Engineer: The target is an SCP2 domain-containing protein from Rhodobacterales, or possibly one domain of it: MSDHDQTIPRLPSLMGRAMRPLPLAPLSVTLSMLARRIATRHPGLFARLGHYRECRFLLDPTDLPFLLLLDLRAGGVKVSAHRRPPMAEARIAGPIAAFLGMMHGAYDGDALFFSRDLVVEGDTSAVVALRNAIDDAELDLAAELAEMAGPLKPFVQQAVSLAEKGSGVVLHRVDTLAGDWT

The starting design is a 94-residue minibinder: ELKLNKLGYFLLSFVLLFRALVIVFDDDDEEIKFKEYYYDDDDDEEEYDYELYIKKGDIEFYAYYYVKVDDDDDDFDFYFNFYFYENGVLIVLQ

Predicted starting complex, target first:
């Protein structure tokens, strides 16, 4: 009997515990710069949100010891890491692998919400708008991180590969694997 | 271009820190102490201090970060120092 192809890996306990003491301000700066780079390379991504750009989106990866706040108000792009939930109009919760897999095309976004691997609280219309924008952008975080690293690109690529192997998350674009949806 | 160089060092520091954490931290009985301080004196600048100390048997690891961010998050300054100590031998990571 197959395992039904929809088993979403959870971050190994050791990795989650090792992430607990990470310095959040450096993480927030890194994530914000990554998000701004993505917005520059995909100018329609956040524009598709329309008035939902006025919402703060709380991303709650339940297997990580911190939450991420996406703040797009005032025409900006900010991602900040928090140890306790900040104020937000919408919250999406689930394993980090579900967020990353949806972002990279490894999982169908609608299926993740239908299966409740991702759960929504607050402004559900805002969450749907964000999901659709992310699905359309065909993101590749591994590529973006590698380009951000400049001469350190090979080191970052190796670290991303090890992280994927150790956790089962998908940090690279999957559309080159056309059969994954079946 | 200057932002890309800063980001490269920043990413490297994160990767090194995480690798050190995974290497030295393998169960719940490890002593993990970290302190962080945020300074938001006005809305224009934010400062952050972070200090981590881990001891596991003969391994000691110390990490320090200082980050200063402008209100737009378009620019930042940072410093970090890592020290790794194994079997009484200091290995300095920076």
């Amino acid at each position: 009997m197959s395992d039904h192809d929809q088993t979403i890996p959870r971050l190994p306990s050791l990795m989650g515990r090792a992430m607990r003491p990470l310095p959040l301000a450096p993480l927030s700066v890194t994530l914000s710069m990554l998000a701004r780079r993505i917005a520059t390379r995909h100018p329609g991504l956040f524009a598709r949100l329309g008035h939902y750009r006025e919402c703060r989106f709380l991303l709650d990866p339940t297997d990580l010891p911190f939450l991420l706040l996406l703040d797009l108000r005032a025409g900006g792009v900010k991602v900040s890491a928090h140890r306790r939930p900040p104020m937000a109009e919408a919250r999406i919760a689930g394993p980090i692998a579900a967020f990353l897999g949806m972002m990279h095309g490894a999982y169908d976004g609608d299926a993740l919400f239908f299966s409740r691997d991702l759960v929504v609280e607050g402004d559900t219309s805002a969450v749907v708008a964000l999901r659709n924008a992310i699905d359309d952008a065909e993101l590749d975080l591994a590529a973006e991180l590698a380009e951000m690293a400049g001469p350190l690109k090979p080191f970052v690529q190796q670290a991303v590969s090890l992280a994927e192997k150790g956790s089962g998350v998908v940090l690279h674009r999957v559309d080159t694997l056309a059969g994954d949806w079946t | 271009e200057l932002k890309l160089n800063k980001l490269g060092y920043f990413l490297l520091s994160f990767v090194l820190l995480f690798r050190a954490l995974v290497i030295v931290f393998d169960d719940d009985d490890e002593e993990i102490k970290f302190k962080e301080y945020y300074y938001d004196d006005d809305d224009d600048e934010e400062e952050y201090d972070y200090e981590l100390y881990i001891k596991k048997g003969d391994i000691e690891f110390y990490a320090y970060y200082y980050v200063k961010v402008d209100d737009d998050d378009d620019d930042f300054d940072f410093y970090f120092n890592f020290y790794f100590y194994e079997n009484g031998v200091l290995i300095v990571l920076q």

Where do they meet?

Analyst: The site is largely helical and nonpolar, spanning roughly target Leu14 to Arg36 and Leu145 to Ala159, plus Lys78 and Arg83. The binder covers it with its first helix and several strands. The structures and binding effects here may be plausible, but all are computed rather than measured.

Engineer: Binder Tyr65, on strand 3, rests against target Pro23 and Pro26. Is Y65R a gain, a loss or neutral for binding?

Analyst: A large predicted loss. The candidate has no reliable pose. A flexible, charged arginine is probably a poor substitute for an aromatic face against proline rings.

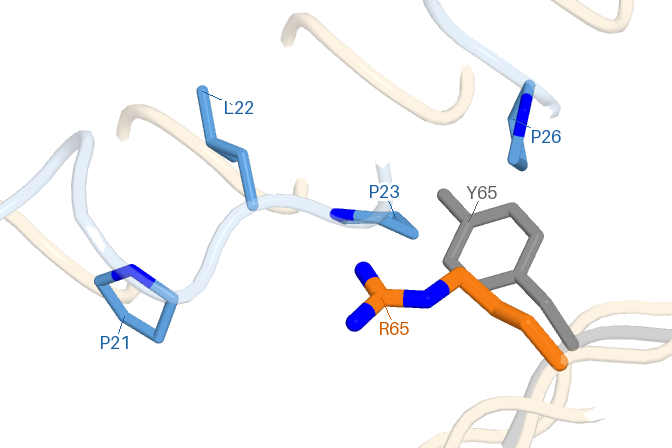
Y65R laid onto the earlier pose, with the old side chain gray, the new one orange, and target Pro21, Leu22, Pro23 and Pro26 blue. Only one of the repeated predictions is pictured each time, with dashes for its possible hydrogen bonds; the discussion ignores those that don't recur across predictions.

Engineer: Binder Tyr50, on strand 2, touches target Pro21, Leu22 and Pro23 and hydrogen-bonds to the Pro21 backbone. Characterise the effect of Y50L.

Analyst: Very unfavourable: predicted binding suffers badly. No dependable placement emerges. Leucine stays nonpolar but lacks the ring and the hydrogen-bond donor, either of which may matter.

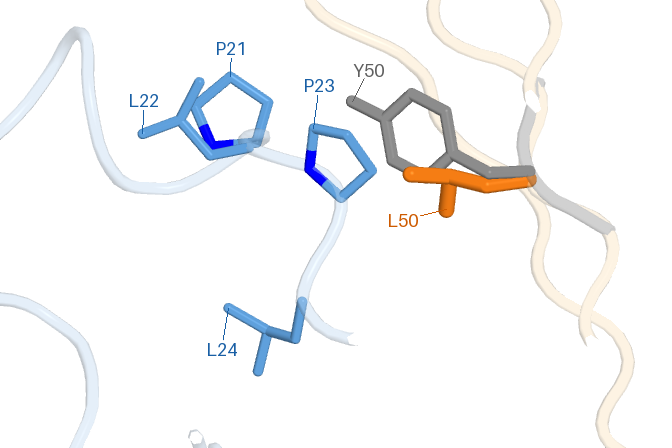
Y50L laid onto the earlier pose, beside target Pro21, Leu22, Pro23 and Leu24.

Engineer: Binder Glu36, on strand 1, forms a salt bridge with target Arg83. Following E36Y, how does the candidate compare with the running best?

Analyst: It is predicted to bind far worse. Its position on the target becomes uncertain, plausibly because neutral tyrosine cannot balance the arginine's charge.

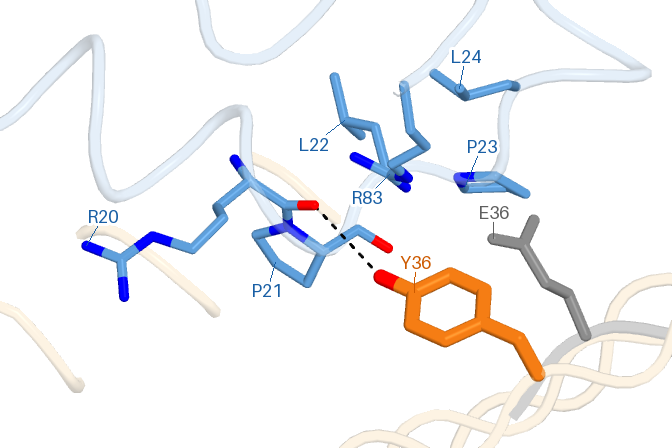
E36Y with target Arg20 through Leu24 and Arg83.

Engineer: Binder Tyr38, also on strand 1, only grazes target Leu24 and Ala25. Does Y38V leave the target bound more firmly?

Analyst: No, less firmly, by prediction. Valine makes no consistent target contact, so even light coverage by the longer tyrosine may be useful.

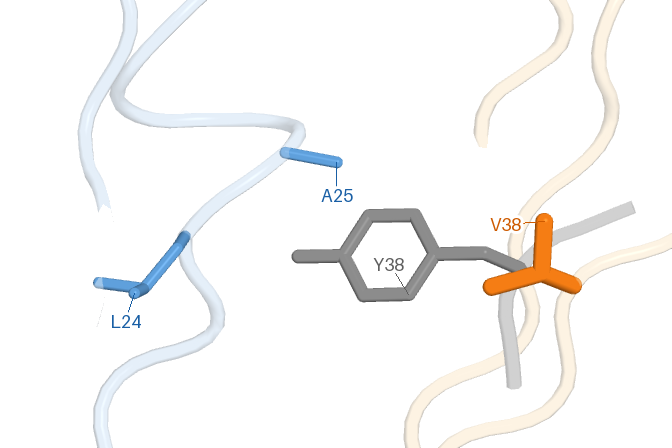
Y38V with target Leu24 and Ala25.

Engineer: Binder Leu12, on helix 1, lies against target Leu152 and Phe155. Label L12R as gain, loss or neutral.

Analyst: A heavy loss in modelled binding. There is no trustworthy pose, and the likely cost is putting a charge against a hydrophobic patch.

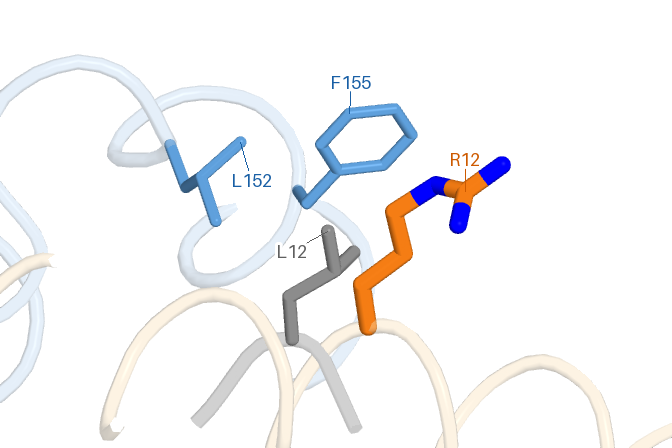
L12R with target Leu152 and Phe155.

Engineer: Further along that helix, binder Leu21 meets target Ala18, Pro21 and Leu22. What is the effect of L21Y?

Analyst: Unfavourable: binding is expected to suffer. Tyrosine keeps only target Ala18. Binder Leu17 loses target Leu22, and binder Phe25 trades target Ala18 for Leu14. The ring may be too bulky here, disturbing its neighbours.

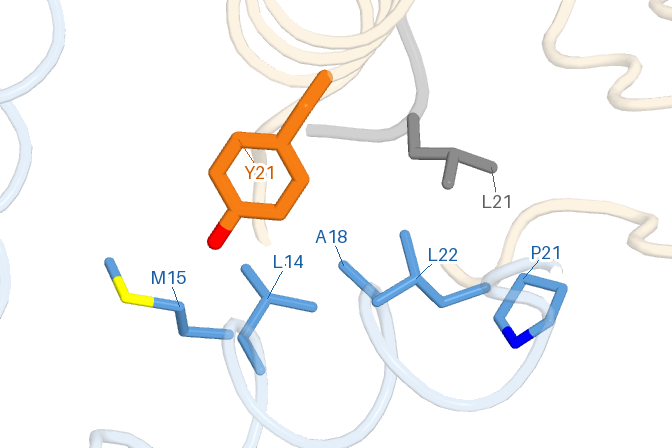
L21Y with target Leu14, Met15, Ala18, Pro21 and Leu22.

Engineer: Back to binder Tyr65, over target Pro23 and Pro26. How does Y65G compare with the running best?

Analyst: Its computed binding is far worse. The complex is again poorly defined. Glycine removes the side chain and may loosen the strand too. Together with the arginine result, this suggests that the tyrosine's packing matters.

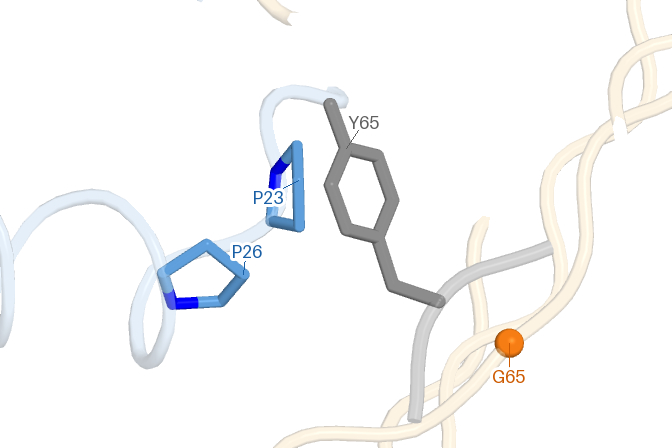
Y65G laid onto the earlier pose, beside target Pro23 and Pro26.

Engineer: Binder Tyr48, on strand 2, contacts target Pro23, Ala25 and Pro26 and hydrogen-bonds to the Leu24 backbone. Does Y48L hold the target more firmly?

Analyst: No, much less firmly in the prediction. No convincing pose appears. Leucine cannot supply that hydrogen bond and probably covers the prolines less well.

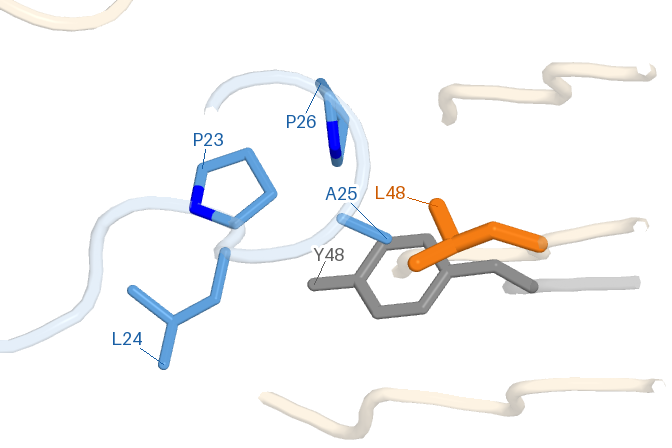
Y48L with target Pro23, Leu24, Ala25 and Pro26.

Engineer: Binder Asp26, on helix 1, just brushes target Leu14. Is D26M a gain, a loss or neutral?

Analyst: A predicted loss. Methionine does settle against target Leu14, but binder Tyr48 loses its contact with target Pro23. The added packing may not make up for that.

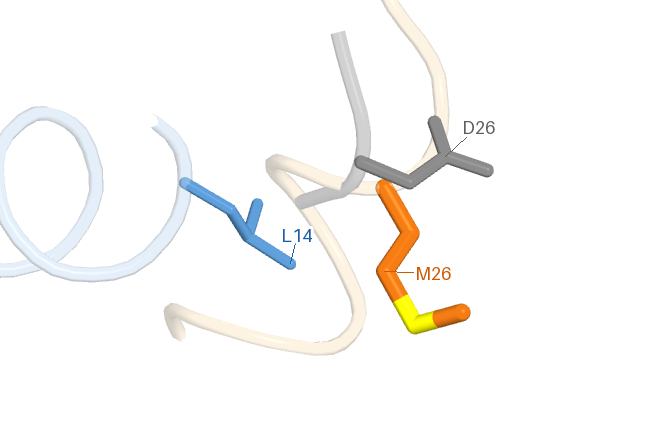
D26M with target Leu14.

Engineer: The running best is still the starting design, whose Phe10, on helix 1, presses against target Pro26 and Val29. Characterise F10L.

Analyst: Favourable: predicted binding improves, and this candidate becomes the running best. Leucine only skims target Pro26 and Thr30, but binder Phe25 gains target Leu14, and Glu31, in a binder loop, forms a salt bridge with target Arg20. The smaller side chain may let the binder seat better elsewhere.

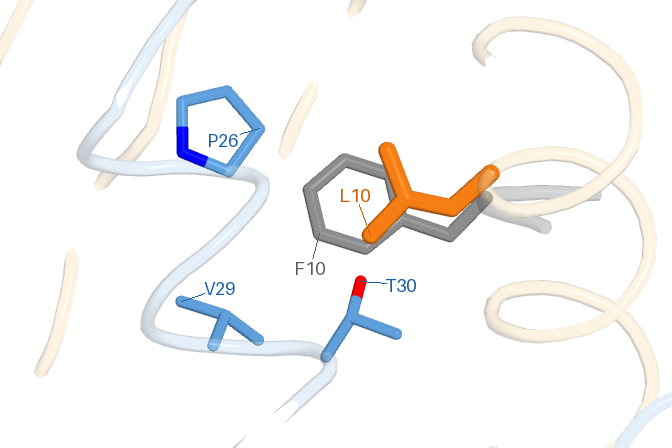
F10L with target Pro26, Val29 and Thr30.

Engineer: With F10L carried forward, the neighbouring binder Leu11 touches target Met148, Ala149 and Val156. How does L11D compare?

Analyst: It is expected to bind far worse than the running best. No clear pose remains. Burying a carboxylate among these nonpolar residues probably strips away its water without offering a polar partner.

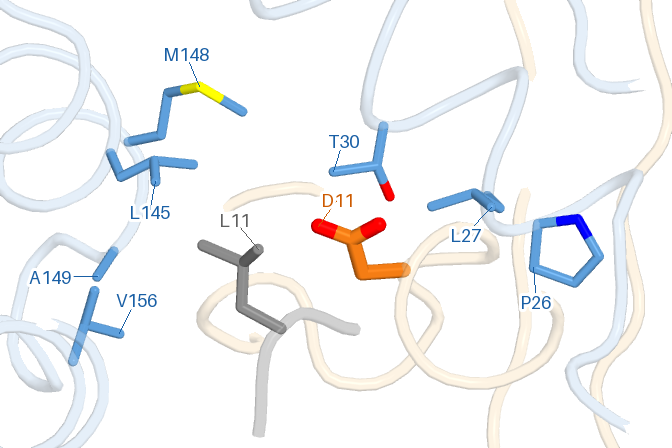
L11D laid onto the earlier pose, among target residues including Met148, Ala149 and Val156.

Engineer: Binder Leu21 now rests on target Ala18 and Pro21. Does L21A leave the target bound more firmly?

Analyst: Yes, more firmly as modelled, so L21A joins F10L in the running best. Alanine keeps target Ala18, while binder Phe14, Leu17 and Val22 gain target Leu22, Pro21 and Leu14, respectively. In exchange, binder Leu17 loses target Pro23, binder Tyr50 loses target Leu22, and binder Asp73 loses its backbone hydrogen bond to target Arg36. Given the tyrosine result, less bulk here seems to help the helix fit.

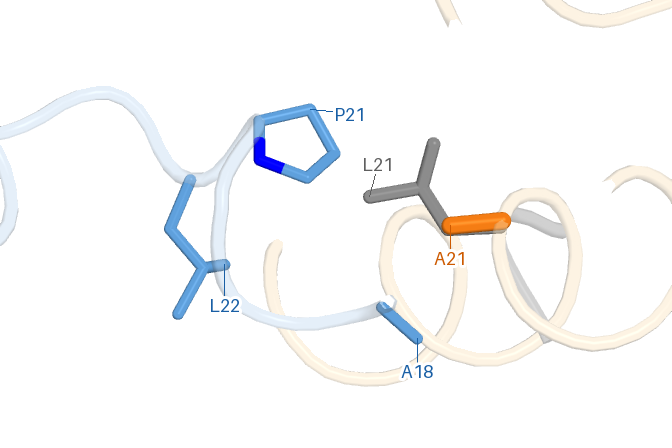
L21A with target Ala18, Pro21 and Leu22.

Engineer: Binder Tyr50 still touches target Pro21 and Pro23 and hydrogen-bonds to the Pro21 backbone. Label Y50W as gain, loss or neutral.

Analyst: A loss in computed binding. Tryptophan preserves those interactions, but binder Leu17 loses target Pro21, binder Phe34 loses target Arg20, and binder Asp74 loses its salt bridge to target Lys78. Compared with leucine, an aromatic donor appears to maintain the pose, though the larger ring may strain the fit.

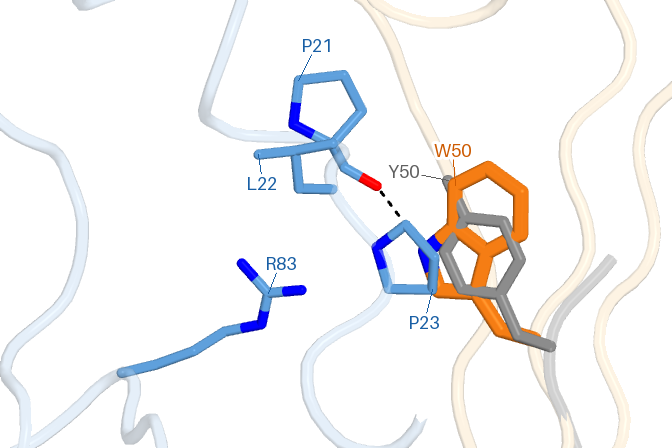
Y50W with target Pro21, Leu22, Pro23 and Arg83.

Engineer: Binder Ser13, on helix 1, has no lasting contact with the target. What is the effect of S13I?

Analyst: Strongly unfavourable for predicted binding. Isoleucine scarcely reaches target Leu22, and the pose moves. Binder Leu52 and Phe76 gain target Pro21 and Pro26, respectively, while binder Asn5, Leu7 and Tyr9 lose target Pro151, Met33 and Leu152. The larger, branched side chain may lever the start of the helix away.

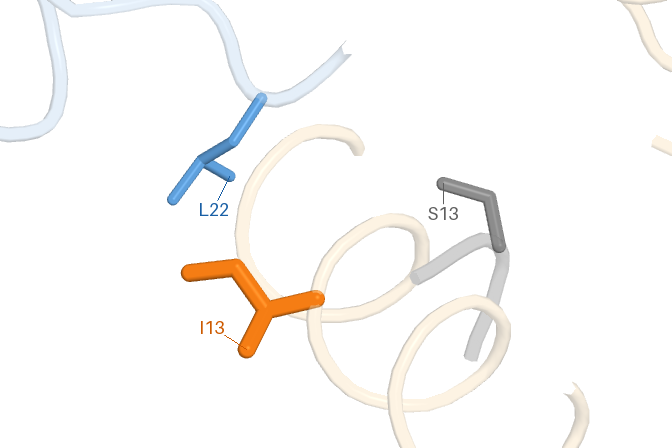
S13I near target Leu22, with the old binder laid onto the new pose.

Engineer: Binder Phe18, on the same helix, sits against target Met15, Ala18 and Met19. Following F18A, how does the candidate compare with the running best?

Analyst: It is predicted to bind worse. Alanine has no stable target contact, binder Asn5 loses target Pro151, and binder Leu11 loses target Val156. The ring probably fills space that a methyl group leaves empty.

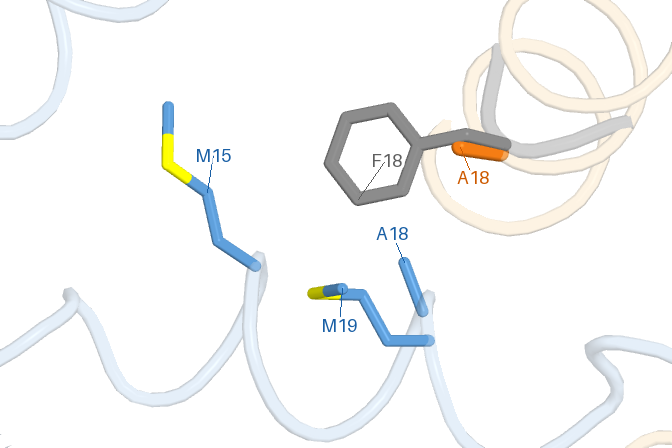
F18A with target Met15, Ala18 and Met19.

Engineer: Which design is best overall?

Analyst: F10L+L21A, with a confidently modelled interface and far better predicted binding than the start: ELKLNKLGYLLLSFVLLFRAAVIVFDDDDEEIKFKEYYYDDDDDEEEYDYELYIKKGDIEFYAYYYVKVDDDDDDFDFYFNFYFYENGVLIVLQ

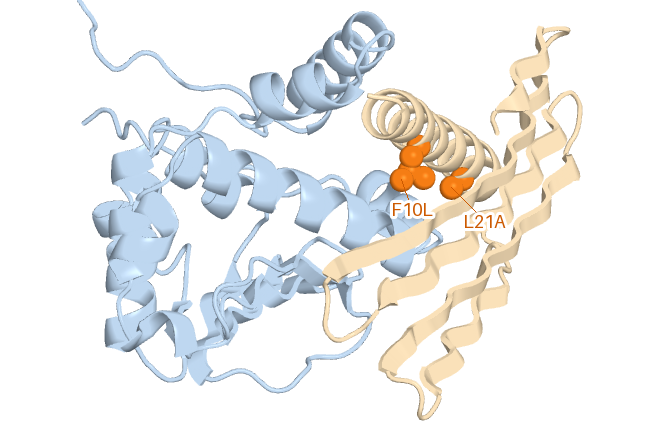
The final complex, with the target pale blue, the binder pale orange and the F10L+L21A side chains as orange spheres.

Engineer: What does this target want from a binder?

Analyst: The predictions favour a nonpolar helix face, with binder Leu11 and Leu12 against the target's Ala149 to Val156 region and a large side chain, Phe18, against target Met15 and Met19. Binder Leu7, Phe14 and Leu17 also line this face, though no edit tests them. Smaller residues are preferred at binder positions 10 and 21, leucine and alanine respectively, and serine is preferred to isoleucine at 13.

On the binder's strands, the predictions favour Tyr48, Tyr50 and Tyr65 around the target's proline-rich stretch, with Tyr48 and Tyr50 hydrogen-bonding to its backbone. They also favour keeping binder Tyr38 nearby and acidic Glu36 opposite target Arg83.

They argue against charges at binder positions 11 and 12, replacing those tyrosines, shrinking Phe18, and adding bulk at 13 or 21. A new local contact, as with D26M, need not help, so judge each edit by how the whole interface responds.